# Designing a minibinder against a bacterial MazG domain protein

The target is a bacterial NTP pyrophosphohydrolase MazG putative catalytic core domain-containing protein.

Target sequence: MFSTNVYLAQSLIINSRKYLRNLRKGQDMKPCNEVISETISLAETMLLLSDKGDSLREDDGCGILYGVLRDSAYKIKKMAEAERQNHMKRDEWK

Starting binder sequence: SERARQVRTLERLIREVEELIREFEAALRRLAAHGPGASPRVRRQTATSERFLRANRAMLRVLRRGAQ

Structure prediction before any mutation:
């Protein structure tokens, strides 16, 4: 049992360290910066959806909806891009 | 003695596993900062890190038992 447990522990330690090293490499971006990137992507999707809605709508009331969607997407994207730029100046966008 | 060498080996491994547990706990805190909107990649990293944490905690119990 002693030799088996030592072998298993050494194997687990080696694999754990390897995983943590790879995790740190893949985790170079801070969580807050990753969410900023996801916000930009969300805004771009909102723009695509507003264009789709306008092209498919059958009444004028939906035009107001898609106009608001588009305007909100532009505002959100502009704010998120500005915040990304501020992080680049302070954090080097890690 | 043979037993004394075995205990020293187990104590070294215990210290290494304890350090790894602290490292996985810190990694999981960073991953949790993403919140409920975490990407699929972050969710997979969280699940895998939790599996490693559980395995290291289990190994710690085995090693401590062997060192008494």
């Amino acid at each position: 049992m002693f030799s088996t447990n030592v072998y298993l522990a050494q194997s687990l330690i080696i694999n754990s360290r390897k995983y943590l090293r790879n995790l740190r490499k893949g985790q170079d971006m801070k969580p807050c910066n990753e969410v900023i990137s996801e916000t930009i992507s969300l805004a771009e999707t909102m723009l695509l959806l507003s264009d789709k809605g306008d092209s498919l709508r059958e009444d004028d009331g939906c035009g107001i909806l898609y106009g608001v969607l588009r305007d909100s997407a532009y505002k959100i994207k502009k704010m998120a891009e500005a915040e990304r730029q501020n992080h680049m100046k302070r954090d080097e966008w890690k | 003695s043979e037993r004394a060498r075995q205990v020293r080996t187990l104590e070294r491994l215990i210290r290494e596993v304890e350090e790894l547990i602290r490292e996985f706990e810190a990694a999981l805190r960073r991953l949790a900062a993403h919140g409920p909107g975490a990407s699929p990649r972050v969710r997979r990293q969280t699940a895998t890190s939790e599996r490693f944490l559980r395995a290291n905690r289990a190994m710690l119990r085995v090693l401590r038992r062997g060192a008494q």

Every structure and outcome here is a computed prediction, with no input from binding measurements.

## 1. What do T9I and V42T do?

T9, in the binder's first helix, rests against target F2 and V6. V42, in its second helix, only grazes target E34.

Prediction: Binding is essentially unchanged, so the starting sequence remains the working design. I9 touches the same partners as threonine, and T42 makes no lasting contact. The more hydrophobic side chain at position 9 apparently finds little extra surface to cover.

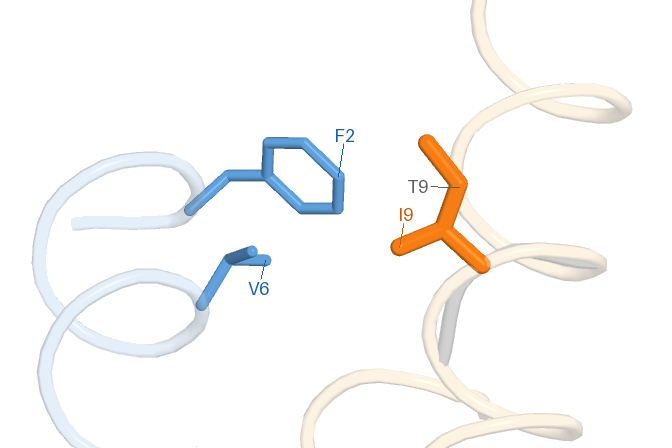
T9I beside target F2 and V6, with the old side chain gray, the new one orange and target residues blue. The close-ups each come from a single predicted structure, whose polar contacts are dashed; the discussion ignores those that don't recur across predictions.

## 2. How do R12F and F52L affect binding?

Binder R12 brushes target Q10, while F52, in the second helix, lies against target N15, S16 and Y19.

Prediction: Predicted affinity holds steady, and neither mutation is kept. F12 stays clear of the target. L52 retains target Y19 and reaches S41 in place of N15 and S16, which suggests that a sizeable aliphatic side chain can also serve here.

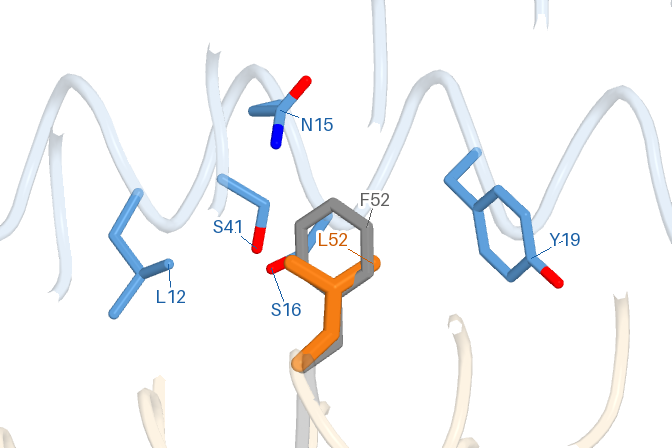
F52L with target L12, N15, S16, Y19 and S41.

## 3. What happens with F24R?

The ring of F24, in the binder's first helix, sits against target S16, Y19 and L20.

Prediction: Predicted affinity falls sharply, and F24 stays. Of those partners, arginine keeps only L20. Binder Q45 and S49 lose their hydrogen bonds to target Y19, and new polar contacts with target D28 and E38 do not compensate. A flexible, charged side chain probably suits this largely nonpolar patch poorly.

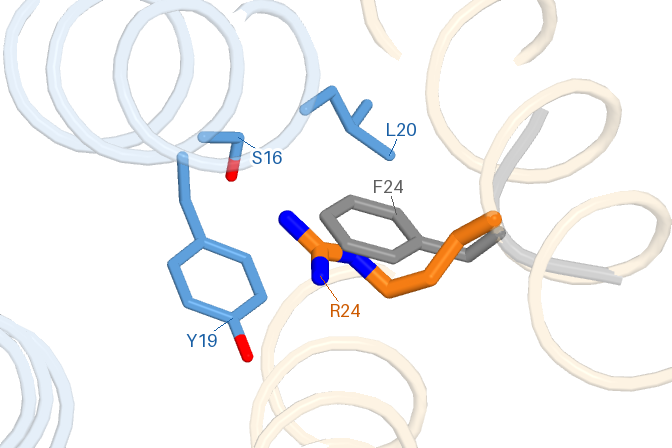
F24R with target S16, Y19 and L20.

## 4. What is the effect of F24Y with A33M?

This variant adds a hydroxyl to the ring that meets target S16, Y19 and L20. It also enlarges binder A33, which has no regular target partner.

Prediction: No clear change in binding is predicted, and the working design stands. Y24 preserves the ring's contacts and hydrogen-bonds to the backbone of target S16, while M33 remains uninvolved. The gain may be offset by the loss of binder E23's salt bridge to target R24 and the Q45 and S49 hydrogen bonds to target Y19.

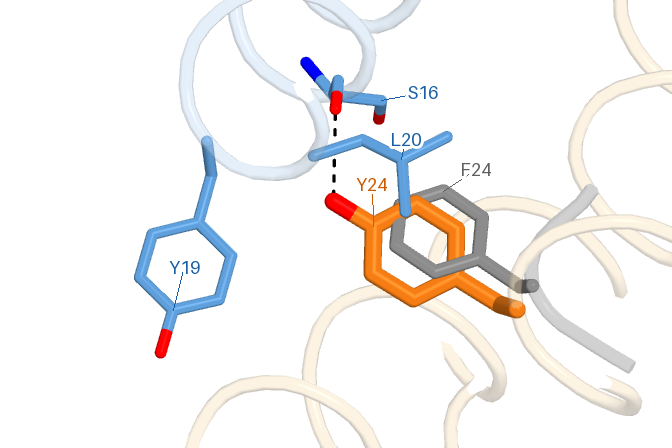
F24Y with target S16, Y19 and L20.

## 5. How does the binder respond to Q6R and H34N?

At opposite ends of the binder's first helix, Q6 touches target F2 and H34 touches target E34.

Prediction: The pair leaves predicted affinity about where it was and is not adopted. R6 still lies against F2, presumably through its aliphatic stem. N34 loses touch with the target, hinting that the histidine contact matters little.

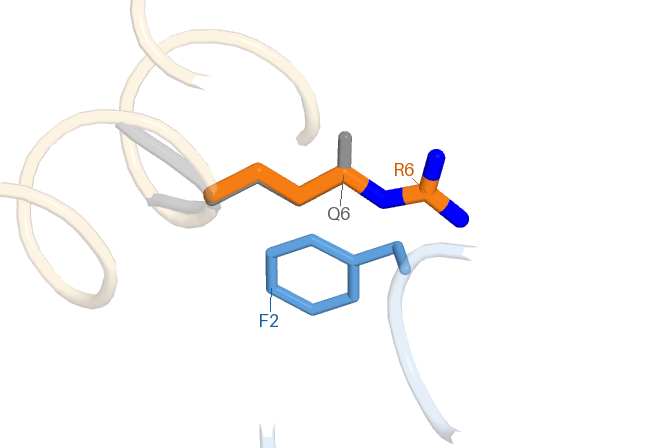
Q6R beside target F2.

## 6. What follows from F24Y with V42A?

Tyrosine again replaces the ring against target S16, Y19 and L20, this time alongside a trimming of binder V42, which skims target E34.

Prediction: Modelled binding stays level, and both mutations are set aside. A42 has no target partner. Y24 again bonds to the target's S16 backbone, and binder Q45 and S49 again lose their bonds to target Y19. Tyrosine seems to trade one polar interaction for others.

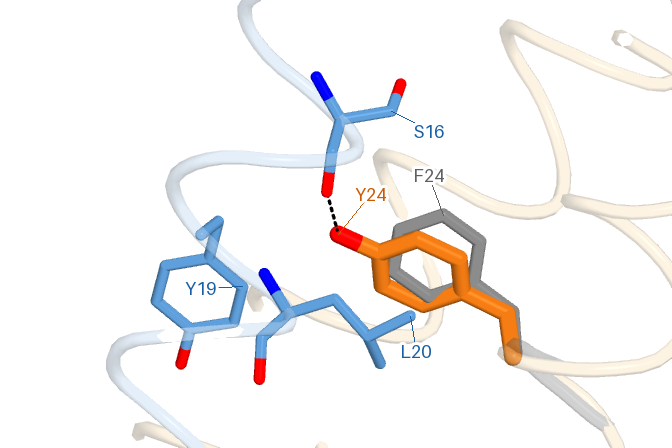
F24Y with target S16, Y19 and L20.

## 7. What do L20N and Q45R do?

Binder L20, in the first helix, covers target I13 and S16. Q45, in the second, touches target L23 and makes a backbone hydrogen bond with target Y19.

Prediction: The pair is predicted to improve binding, and this variant becomes the working design. N20 gives up leucine's contacts for a hydrogen bond to target R17. R45 keeps target L23, bonds to the backbone of loop residue Q27 and forms a salt bridge with E34. Binder R51 also settles against target S41 and L42, and F52 reaches target L12. Arginine's length and charge plausibly suit its surroundings, but this variant cannot divide the credit.

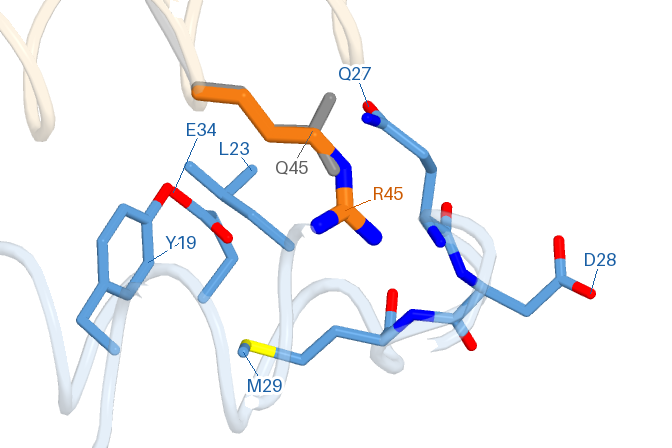
Q45R with target Y19, L23, Q27, D28, M29 and E34.

## 8. What happens with N20L and R45E?

Binder N20, which bonds to target R17, reverts to leucine. R45, which engages target L23, Q27 and E34, has its charge reversed.

Prediction: Predicted affinity falls, so N20 and R45 remain. L20 returns to target I13 and S16. E45 keeps target L23 and makes a backbone hydrogen bond with Y19, but loses Q27 and E34. An acid near target E34 is probably unfavorable, though either mutation could be responsible.

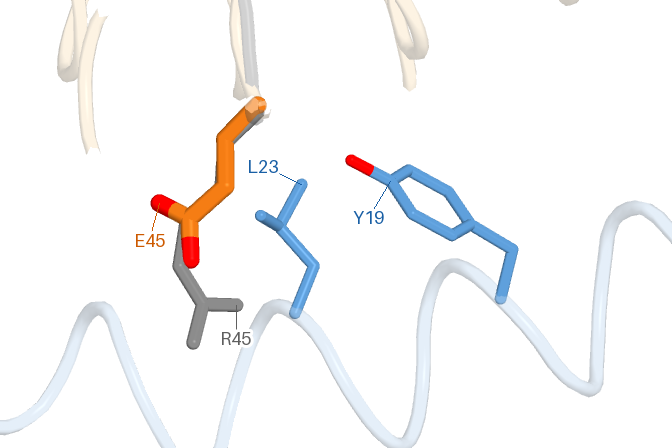
R45E with target Y19 and L23.

## 9. What does N20L do alone?

Only binder N20, the hydrogen-bonding partner of target R17, changes here.

Prediction: The reversion is predicted to weaken binding and is discarded. Leucine regains target I13 and S16 but cannot hydrogen-bond to R17. This isolates a benefit of asparagine when R45 is present, perhaps because a small polar group fits beside the target's arginine better than a hydrophobic one.

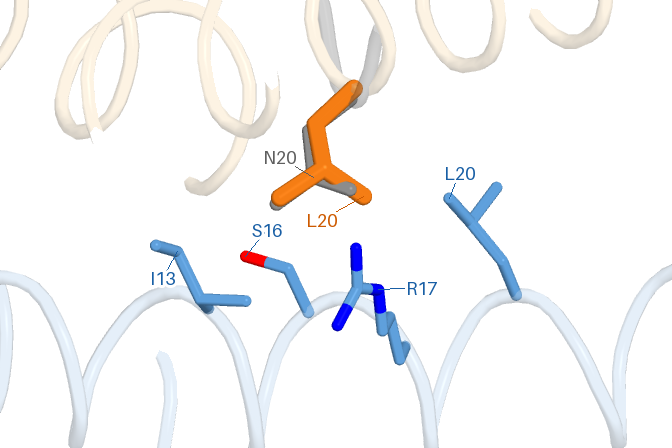
N20L with target I13, S16, R17 and L20.

## 10. How does R45A affect binding?

Alanine removes most of the binder side chain that reaches target L23, Q27 and E34.

Prediction: R45A is predicted to impair binding, and arginine is retained. A45 makes only a backbone hydrogen bond with target Y19. Binder R51 also leaves target S41 and L42, and F52 leaves target L12. Arginine therefore appears to contribute in its own right, possibly by helping to seat the second helix.

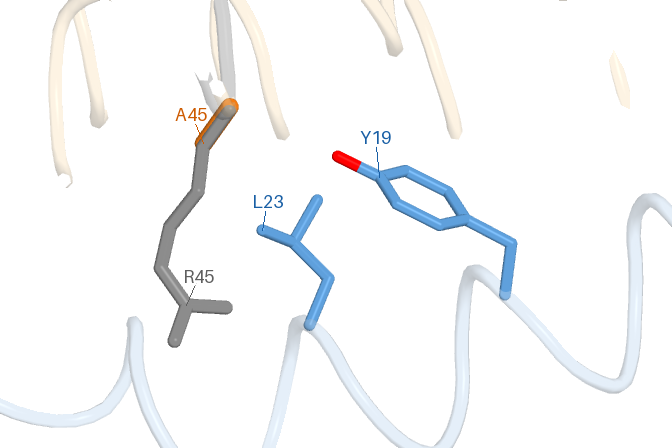
R45A with target Y19 and L23.

## 11. What is the effect of L63V?

L63, near the end of the binder's second helix, nestles against target A9.

Prediction: There is a steep fall in predicted affinity, so L63 stays. Valine hardly reaches A9. Farther away, binder R45 swaps target E34 for D28, and R51 loses target S41 and L42. The target's small alanine likely needs a longer partner, and valine's lower helix propensity may add to the cost.

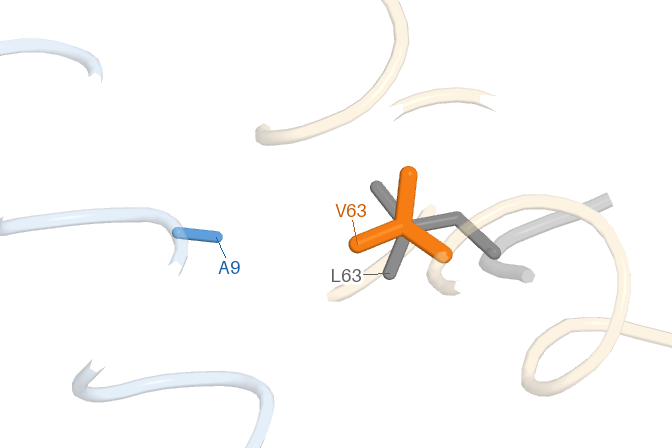
L63V beside target A9.

## 12. What follows from A58R and V62I?

In the binder's second helix, A58 lightly touches target L48, and V62 rests on target N5.

Prediction: Together they are predicted to weaken binding and are dropped. I62 keeps N5, while R58 finds no stable partner. Binder R45 loses its salt bridge to target E34, and R51 loses target S41 and L42. The added bulk may shift the helix, but the contacts do not show which mutation is responsible.

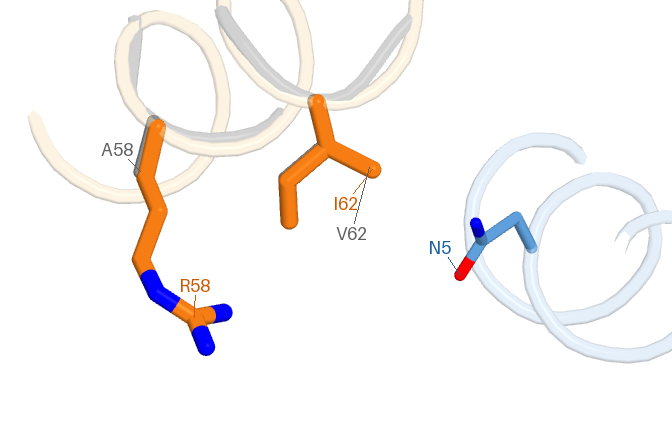
V62I and A58R, with target N5.

## 13. What happens with L63F?

An aromatic ring replaces the binder leucine that meets target A9.

Prediction: The mutation is predicted to impair binding severely and is not kept. F63 touches both target N5 and A9, yet binder L10 loses target F2 and R45 loses its bridge to target E34. Since valine also fares badly, the site seems to select for leucine's particular size and shape.

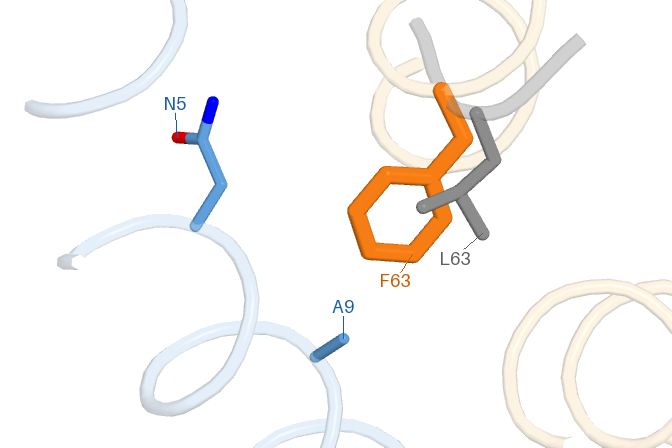
L63F with target N5 and A9.

## 14. What do L31F and R45L do?

L31, in the binder's first helix, has no consistent target contact. R45 engages target L23, Q27 and E34.

Prediction: Predicted affinity drops, and the working design is unchanged. F31 and L45 both touch target L23, and L45 makes a backbone hydrogen bond with target Y19. Binder R44 takes over the salt bridge to target E34, but the Q27 bond is gone. Hydrophobic contact seems not to replace arginine's polar reach, although F31 may share responsibility.

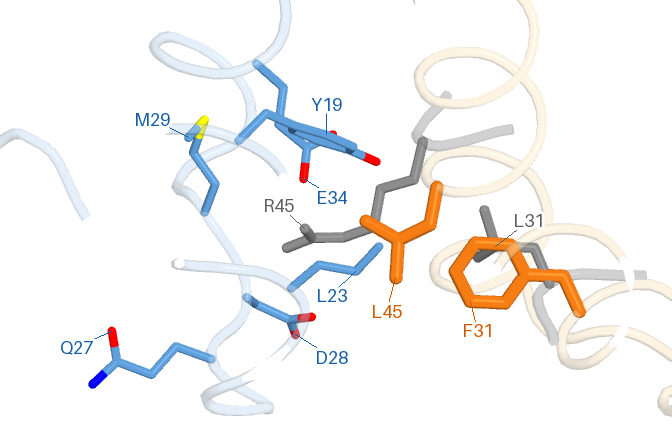
R45L and L31F with target Y19, L23, Q27, D28, M29 and E34.

## 15. How does the binder respond to L13E and F52S?

Binder L13 lies against target V6. In the working design, F52 spans target L12, N15, S16, Y19 and S41.

Prediction: This variant is predicted to weaken binding greatly and is discarded. E13 places a charge against the nonpolar target residues V6 and I13. S52 hydrogen-bonds to target S41 but loses the ring's other partners. Both a partly buried charge and an emptied space are plausible costs, and they cannot be separated here.

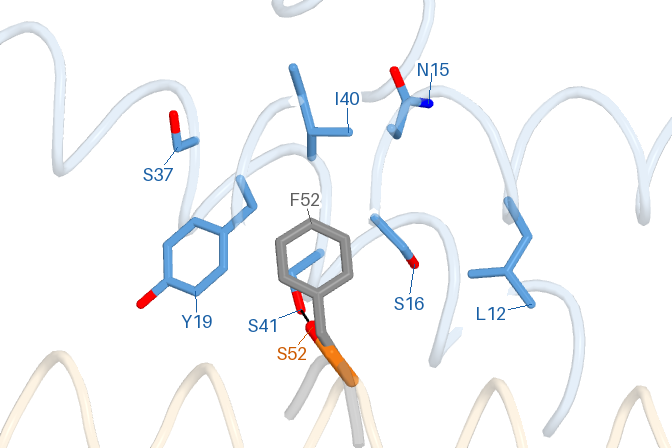
F52S with target L12, N15, S16, Y19, S37, I40 and S41.

## 16. What is the effect of F52Y?

A hydroxyl is added to the binder ring that sits among target L12, N15, S16, Y19 and S41.

Prediction: Predicted affinity rises, and Y52 joins N20 and R45 in the working design. Tyrosine keeps all these partners, while binder E16 lies more closely against target R17 and R51 reaches target T45. No new hydrogen bond explains the gain. The hydroxyl may simply suit a site partly lined with polar residues.

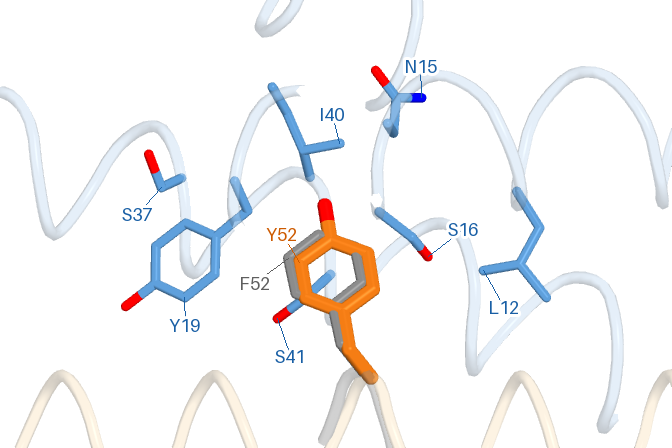
F52Y with target L12, N15, S16, Y19, S37, I40 and S41.

## 17. How does N56E affect binding?

Binder N56, a helical turn beyond Y52, touches target L12 and hydrogen-bonds to target S16.

Prediction: A large loss of affinity is predicted, so asparagine stays. E56 preserves both interactions, which leaves the contacts a poor guide to the result. One possibility is that a longer, charged side chain is costly to bury beside L12.

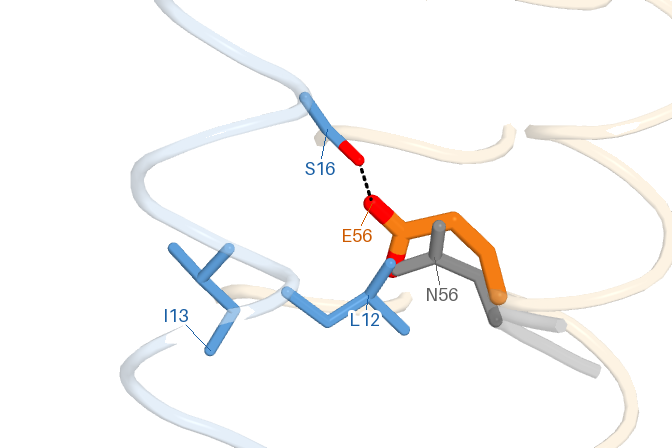
N56E with target L12, I13 and S16.

## 18. What happens with E23L and H34Q?

Binder E23 touches target L20 and forms a salt bridge with target R24. H34 has no persistent target contact in the working design.

Prediction: Predicted affinity is much the same, and neither mutation is carried forward. Leucine keeps target L20 without the salt bridge, and Q34 remains uninvolved. The bridge may be worth little, or the more hydrophobic contact may make up for it.

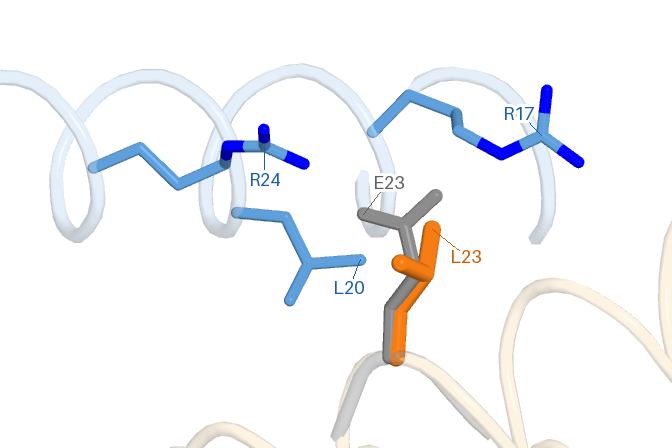
E23L with target R17, L20 and R24.

## 19. What follows from F24W and R51T?

Binder F24 now rests on target S16 and L20. R51, in the second helix, forms a salt bridge with target E38 and lies along S41, L42 and T45.

Prediction: The combination is predicted to impair binding and is not adopted. W24 adds target Y19, while T51 keeps target S41 and L42 but loses E38 and T45. Binder N56 also loses its hydrogen bond to target S16, which N20 now engages. Crowding by tryptophan, the lost salt bridge or both could account for the decline.

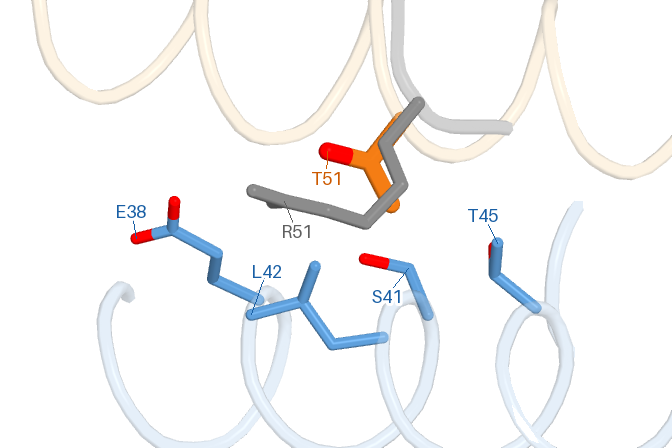
R51T with target E38, S41, L42 and T45.

## What does this target want from a binder?

The best design overall is variant 16, which carries L20N, Q45R and F52Y and is predicted to bind more strongly than the starting binder.

Final binder sequence: SERARQVRTLERLIREVEENIREFEAALRRLAAHGPGASPRVRRRTATSERYLRANRAMLRVLRRGAQ

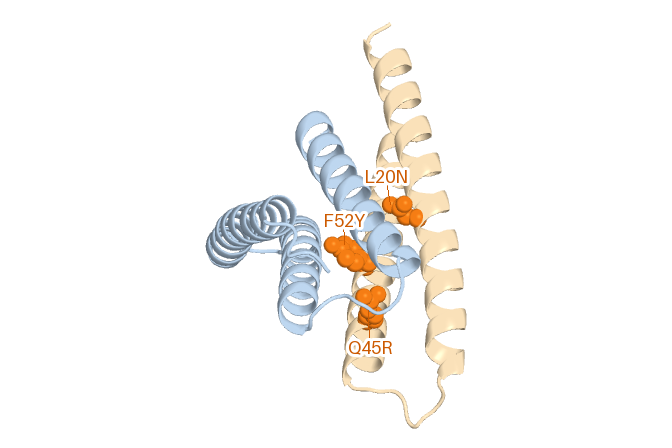
The final complex, with the target pale blue, the binder pale orange and side chains that differ from the start as orange spheres.

The predictions favor two binder helices laid along the target's helical surface from F2 to L23. In the first, binder Q6, T9, L10, L13 and V17 cover target F2, V6 and I13, and E16 pairs with target R17. Position 24 favors phenylalanine or tyrosine against target S16 and L20. Asparagine beats leucine at position 20, although its bond to target R17 does not persist in the final model.

The second helix favors arginine at 45 near target L23 and E34, tyrosine at 52 between target L12, Y19 and S41, neutral asparagine at 56 beside target S16, and leucine at 63 against target A9. Binder R51 pairs with target E38 and M59 covers target L8, A9, L12 and L48, though neither is tested alone. Binder positions 6, 9, 23, 34 and 42 appear tolerant of the substitutions tried.

The predictions argue against arginine at binder position 24, glutamate at 56, alanine at 45, and valine or phenylalanine at 63. Combining an acid at 13 with a small side chain at 52 is also best avoided. Size and charge that match each site appear to matter more than simply adding contacts.